# Mutating a nanobody against a PqqD family protein

The target was a PqqD family protein from *Ilumatobacter* sp., possibly a single domain of the full protein. Its binding site combined a beta strand, whose backbone offered hydrogen bonds, with neighboring helices bearing both charged and hydrophobic side chains.

Target sequence: MSRGHDGVVTRGRTRRGSDVVWRAVPGFVTVASIDGTSVRASGSATAVWNLLPSADAEPIDVDEIVTRLAAEYRADEDEVRADTLRTLAAWEEIGCAVREP

Starting nanobody, 126 residues: QVQLVESGGGPVEAGGSLRLSCAASGRTFSISNIAWFRQAPGKEREFLSVLTWGGGLLSIADSVKGRFTMSRDPAKITVYLQMNGLKPEDTAVYYCAADLTGVIRLEPRPSDFDDWGQGTQVTVSS

Numbering runs sequentially along each chain, with no antibody scheme. All structures and all gains or losses in binding were computed, and none was checked by experiment.

At the start, the nanobody's CDR3 loop ran along target residues S38 to S42 and reached the helix carrying the target's R86 and A90. Each round mutated the template, meaning the best design so far, and only an improved variant replaced it.

## Round 1: L100D + T101G

In CDR3, L100 rested against the target's R86, while T101 contacted target R86 and A90 and hydrogen-bonded through its backbone to T87. The variant was a much poorer predicted binder and could not be placed reliably on the target. Aspartate might have paired with arginine, but losing nonpolar surface and loosening the loop with glycine probably cost more.

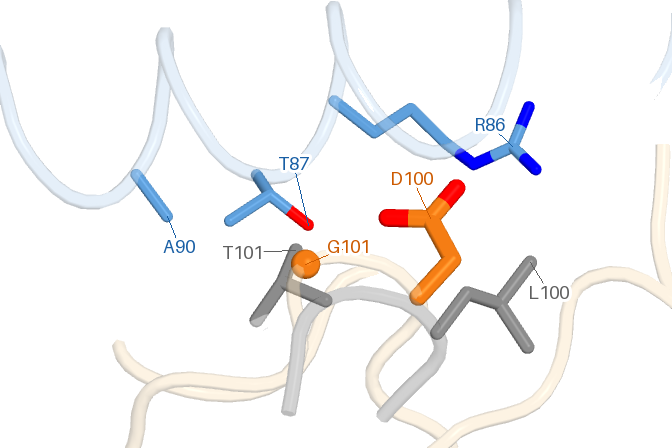
L100D + T101G near target R86, T87 and A90, with old side chains gray, new ones orange and target residues blue. These views use one predicted model apiece and draw its polar contacts as dashes; the text counts only contacts that most of the models share.

## Round 2: L100R + R105Q

L100 again gave up its place against target R86, and R105, further along CDR3, lay against the target's T37. A much poorer predicted binder resulted, with no dependable structure for the complex. An arginine beside R86 could have been repelled, though R105Q may also have contributed.

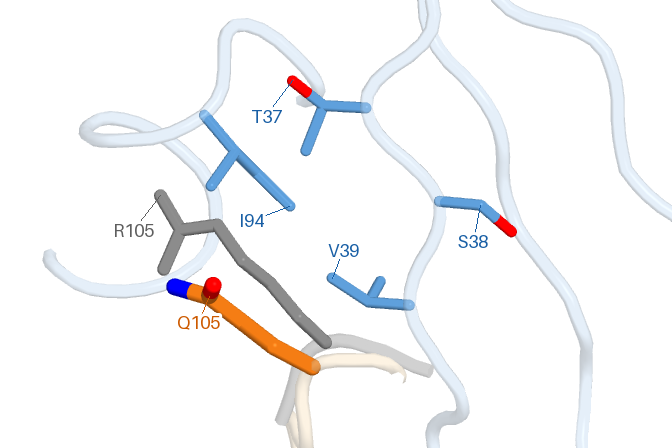
R105Q with target T37, S38, V39 and I94.

## Round 3: F29I + R105P

F29 in CDR1 leaned on the target's E79, and R105 on its T37. This pair made a poorer predicted binder whose position was uncertain. Proline lacks a backbone NH and may have distorted CDR3 along the target strand, while isoleucine offered less surface than the aromatic ring.

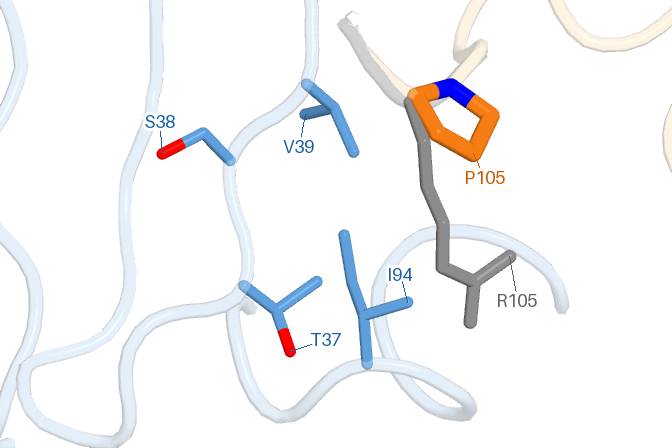
R105P beside target T37, S38, V39 and I94.

## Round 4: S30K + R105N

S30 in CDR1 only grazed target D83, and R105 contacted target T37. The outcome was a much poorer predicted binder. No trustworthy pose emerged to show whether lysine reached the aspartate, and asparagine may have been too short to replace arginine.

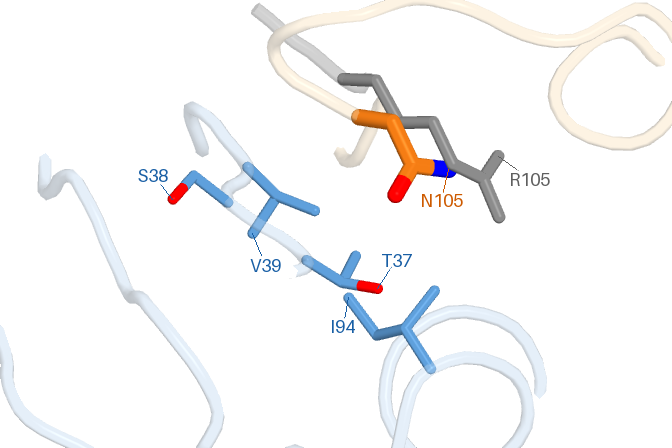
R105N near target T37, S38, V39 and I94.

## Round 5: F29Q + L58S + V103S

Three hydrophobic residues turned polar. F29 had met target E79, L58 in CDR2 had lain against target R40, and V103 in CDR3 had nestled among target V39, A90 and W91. Together the mutations gave a much poorer predicted binder without a settled binding mode. Serine seemed ill suited to V103's greasy pocket, but the three effects could not be separated.

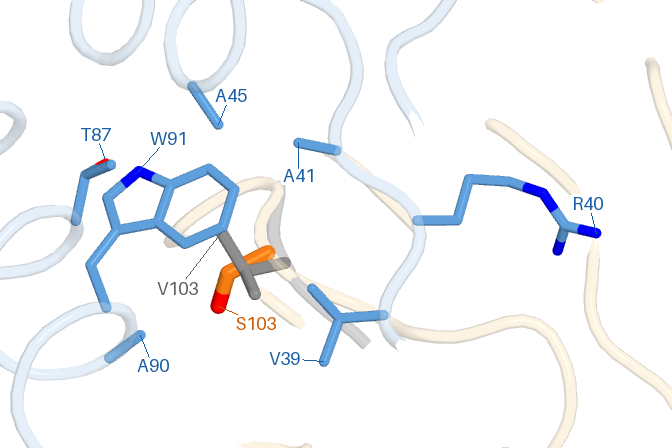
V103S, overlaid on the template's pose, among target V39, R40, A41, A45, T87, A90 and W91.

## Round 6: R27S + G102S

R27 in CDR1 brushed the target's E79 and D83, and G102 in CDR3 shared a backbone hydrogen bond with target S42. The variant was a much poorer predicted binder, and its placement was unreliable. Such a close backbone approach may have left no room for a side chain at 102.

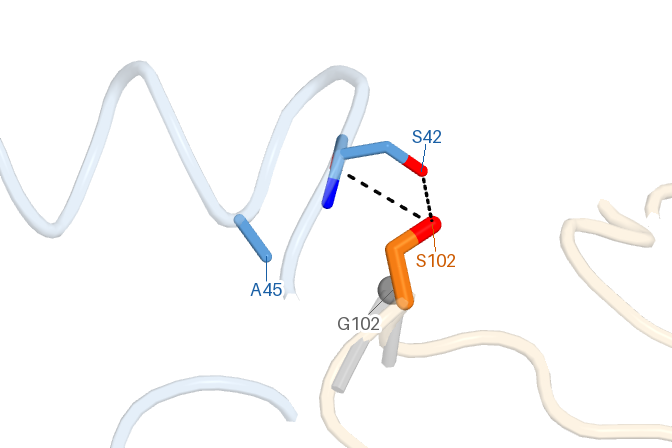
G102S next to target S42 and A45.

## Round 7: R27I + D114E

Both old residues were peripheral, with R27 near target E79 and D83, and D114 in CDR3 just reaching target R86. The variant was neither a better nor a poorer predicted binder, so the template stayed. E114 formed a salt bridge with the target's R3, I27 made no lasting contact, and R105 left target T37. Gains and losses may have cancelled.

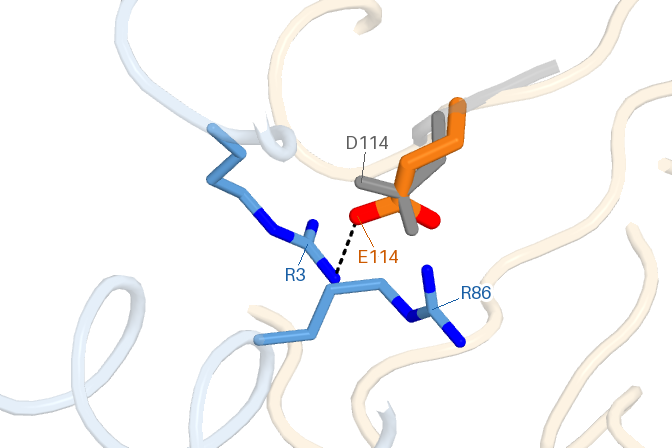
D114E with target R3 and R86.

## Round 8: L58V + R105K

Two conservative mutations replaced L58, which touched target R40, and R105, which touched target T37. They produced a poorer predicted binder with no clear pose. Lysine kept the positive charge, so arginine's shape, leucine's reach or both probably mattered.

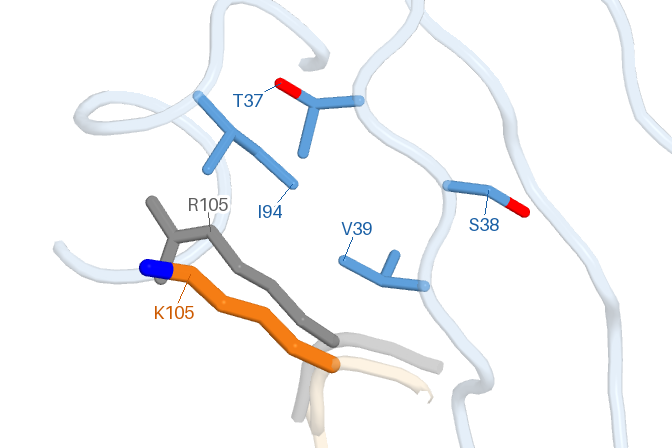
R105K alongside target T37, S38, V39 and I94.

## Round 9: L100I + G102R

L100 sat against target R86, and G102 bonded to the backbone of target S42. This was a much poorer predicted binder, lacking a credible bound structure. Swapping leucine for its isomer was mild, so the likelier cause was a bulky arginine where glycine had fitted closely.

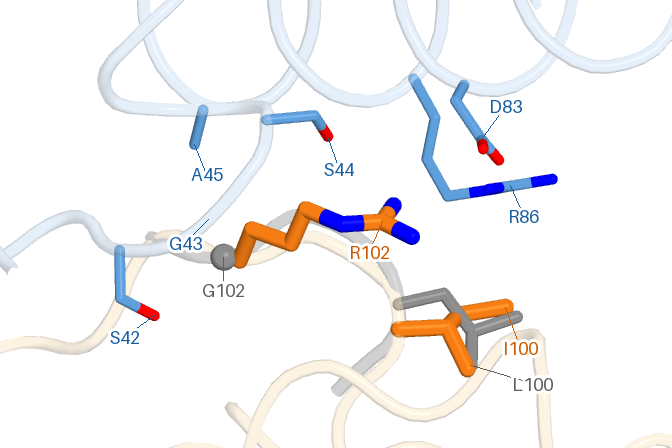
L100I + G102R amid target S42, G43, S44, A45, D83 and R86.

## Round 10: T101K + R105H

T101 engaged the target helix at R86, T87 and A90, while R105 met target T37. The mutations yielded a poorer predicted binder that could not be positioned with confidence. Lysine may have been too long and too positive beside R86. Every replacement of R105 had now fared badly, although always with a second mutation.

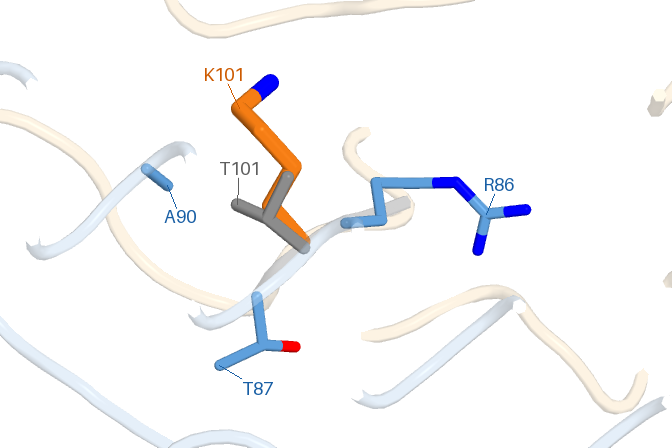
T101K facing target R86, T87 and A90.

## Round 11: W53L + L106I

W53 in CDR2 had no persistent target contact. L106 in CDR3 hydrogen-bonded to the backbone of target S38 and lay across S38, V39 and R40. The variant was a better predicted binder and became the template.

I106 kept the same contacts, and L53 stayed off the target. The gains appeared nearby in CDR2, where T52 hydrogen-bonded to target R40 and L57 settled against target F28 and R40. Removing the tryptophan may have let that loop move closer, though neither mutation was tested alone.

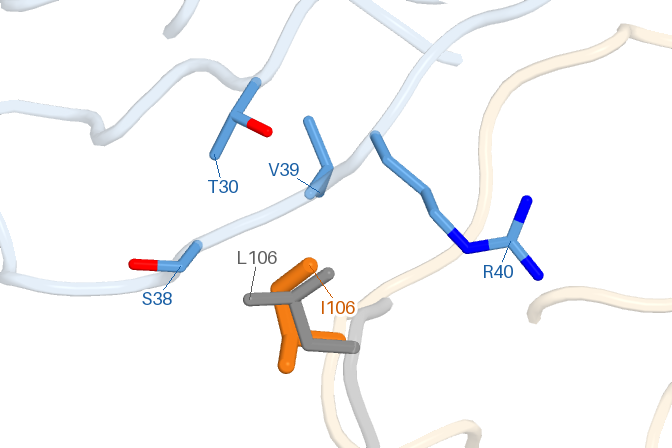
L106I with target T30, S38, V39 and R40.

## Round 12: G56D + I104V + E107K

Neither G56 in CDR2 nor E107 in CDR3 steadily touched the target, whereas I104 met target R40 through both its side chain and a backbone hydrogen bond. The combination was a poorer predicted binder.

V104 kept only the hydrogen bond, D56 skimmed target G27, and K107 made no stable contact. L58 picked up target F28 and a backbone bond to R40, but the recent T52 and L57 contacts vanished. Replacing a flexible glycine may have reshaped CDR2.

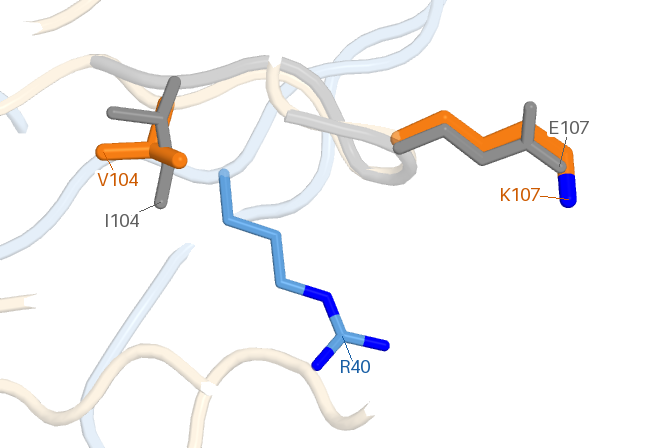
I104V + E107K with target R40.

## Round 13: N33Y + T52S + D114S

N33 in CDR1 lightly touched target R40 and S42, T52 hydrogen-bonded to target R40, and D114 grazed target R86. A poorer predicted binder came out.

Y33 made hydrogen bonds to target S42 and the R40 backbone. However, S52 only brushed target S42, S114 lost contact, L57 left target F28, and I104's side chain left R40. The new bonds apparently did not repay the lost packing.

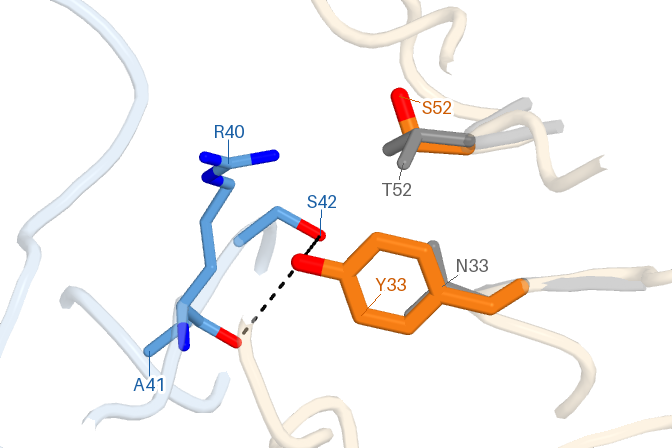
N33Y + T52S around target R40, A41 and S42.

## Round 14: V50L + I104F

Both positions bordered the target's R40, V50 in CDR2 marginally and I104 through side chain and backbone. Enlarging them gave a much poorer predicted binder with no reliable pose. The extra bulk probably crowded R40 and disturbed the backbone pairing.

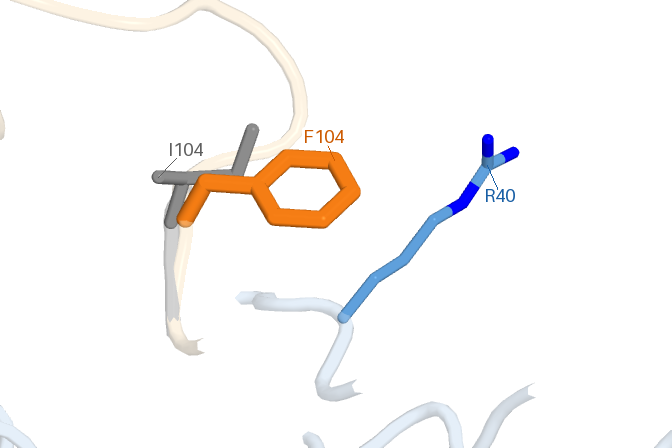
I104F beside target R40.

## Round 15: I34M + I104V + E107K

I34 in CDR1 and E107 had no regular target contact, while I104 still held target R40. This variant was a much better predicted binder and took over as the template.

The nanobody shifted on the target. V104 lay against target R40 but now bonded to the backbone of S38, and R27 formed salt bridges with target E79 and D83. The T52 hydrogen bond and L57 contacts disappeared, and M34 and K107 stayed off the target.

Round 12 had shared two of these mutations, so the difference lay in adding I34M, omitting G56D or both. Methionine may have repositioned CDR1 from within, but the contacts did not establish that.

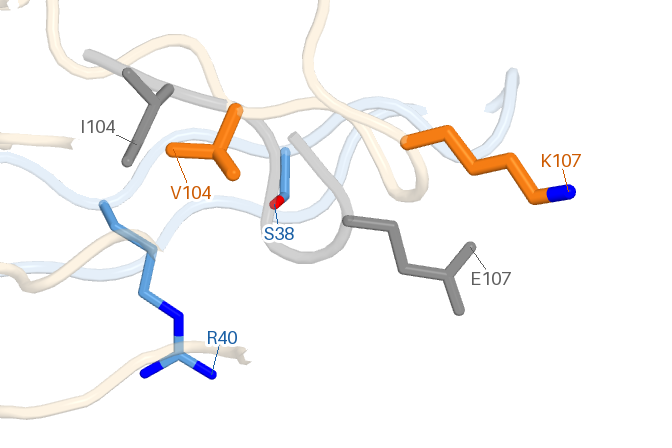
I104V + E107K near target S38 and R40.

## Round 16: S32T + G102D

In the shifted pose, S32 in CDR1 contacted target A41 and hydrogen-bonded with target S42, and G102 paired with the backbone of target R40. The result was a much poorer predicted binder of uncertain placement. Threonine's extra methyl may have been unwelcome, but all three variants lacking G102 had now done badly, suggesting a need for glycine.

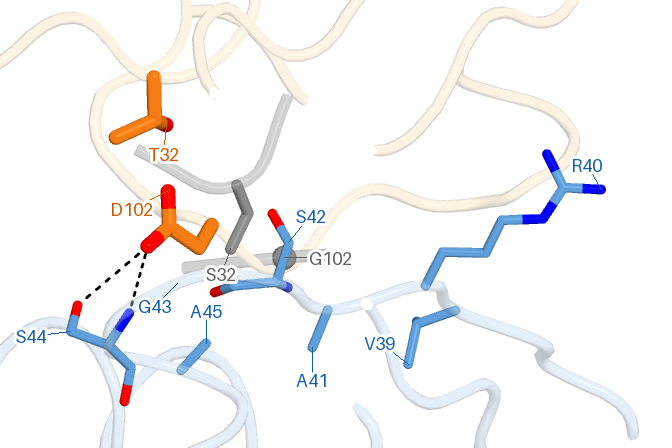
S32T + G102D along target V39, R40, A41, S42, G43, S44 and A45.

## Round 17: S30A + L100I

S30 now hydrogen-bonded to target D83, and the L100 backbone to target T87. Mutating them gave a better predicted binder, which became the template.

Both bonds went, as did a backbone bond from F29 to target S44, and A30 merely skirted target S44 and D83. In exchange, I100 fitted against target D83 and R86, and I106 reached target G36. Improved packing plausibly outweighed the lost bonds. That also cast more suspicion on G102R in round 9, although the pose had since changed.

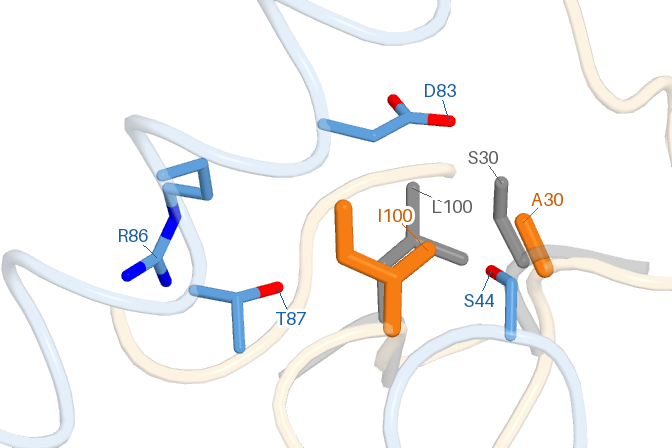
S30A + L100I with target S44, D83, R86 and T87.

## Round 18: I100V + T101P + D112E

I100 contacted target D83 and R86. T101 lay against target R86, T87 and A90, with a backbone bond to W91, and D112 in CDR3 just reached R86. The variant was a much poorer predicted binder, with no convincing pose. Proline probably strained the loop against the helix, and valine may have covered less of it.

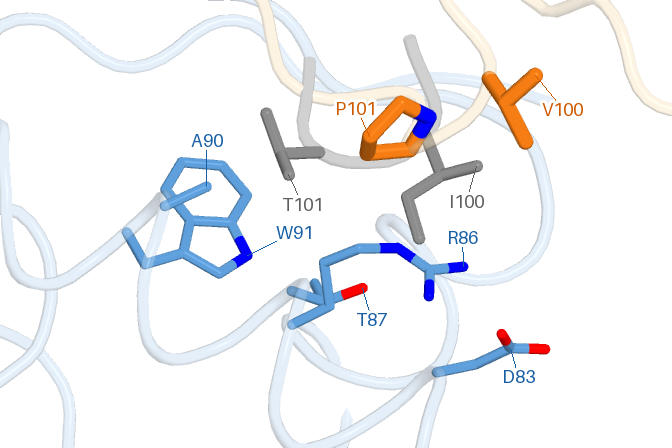
I100V + T101P against target D83, R86, T87, A90 and W91.

## The final design

The round 17 design was the best overall, a much better predicted binder than the start, with a confidently modelled interface. It carried S30A + I34M + W53L + L100I + I104V + L106I + E107K.

Final sequence: QVQLVESGGGPVEAGGSLRLSCAASGRTFAISNMAWFRQAPGKEREFLSVLTLGGGLLSIADSVKGRFTMSRDPAKITVYLQMNGLKPEDTAVYYCAADITGVVRIKPRPSDFDDWGQGTQVTVSS

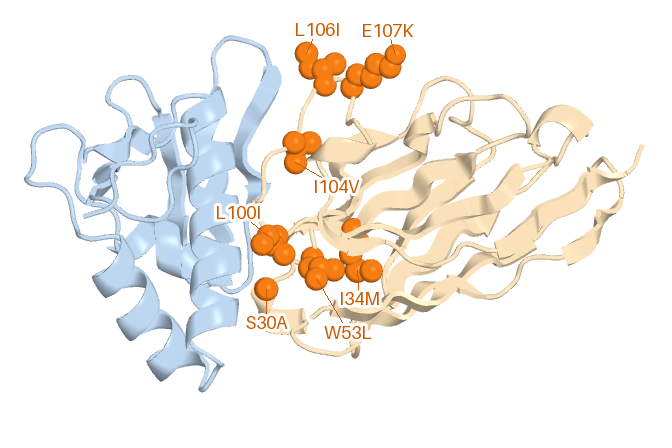
The final complex, with the target pale blue, the nanobody pale orange and side chains differing from the start as orange spheres.

## What this target wants from a binder

The predictions favored backbone pairing along the target strand and the loop after it. Nanobody V104 bonded to target S38, G102 and N33 to R40, and I31 and S32 to S42. That arrangement seemed to need glycine at 102, a small polar residue at 32, and modest aliphatic side chains at 58 and 104 against target R40.

Against the helices, the models favored compact, largely nonpolar side chains. I100 and T101 covered target D83, R86, T87 and A90, and V103 met target A90 and I94. The aromatic F29 lay against target S44, Y73 and A75. Complementary charges completed the interface, with R27 pairing with target E79 and D83, R105 with target E93, and D114 with target R86.

The predictions disfavored any side chain at 102, extra bulk around target R40, charge at 100 or 101, proline at 101 or 105, a polar residue at 103, and replacing R105. Because mutations always came in groups, each of these preferences remains an inference.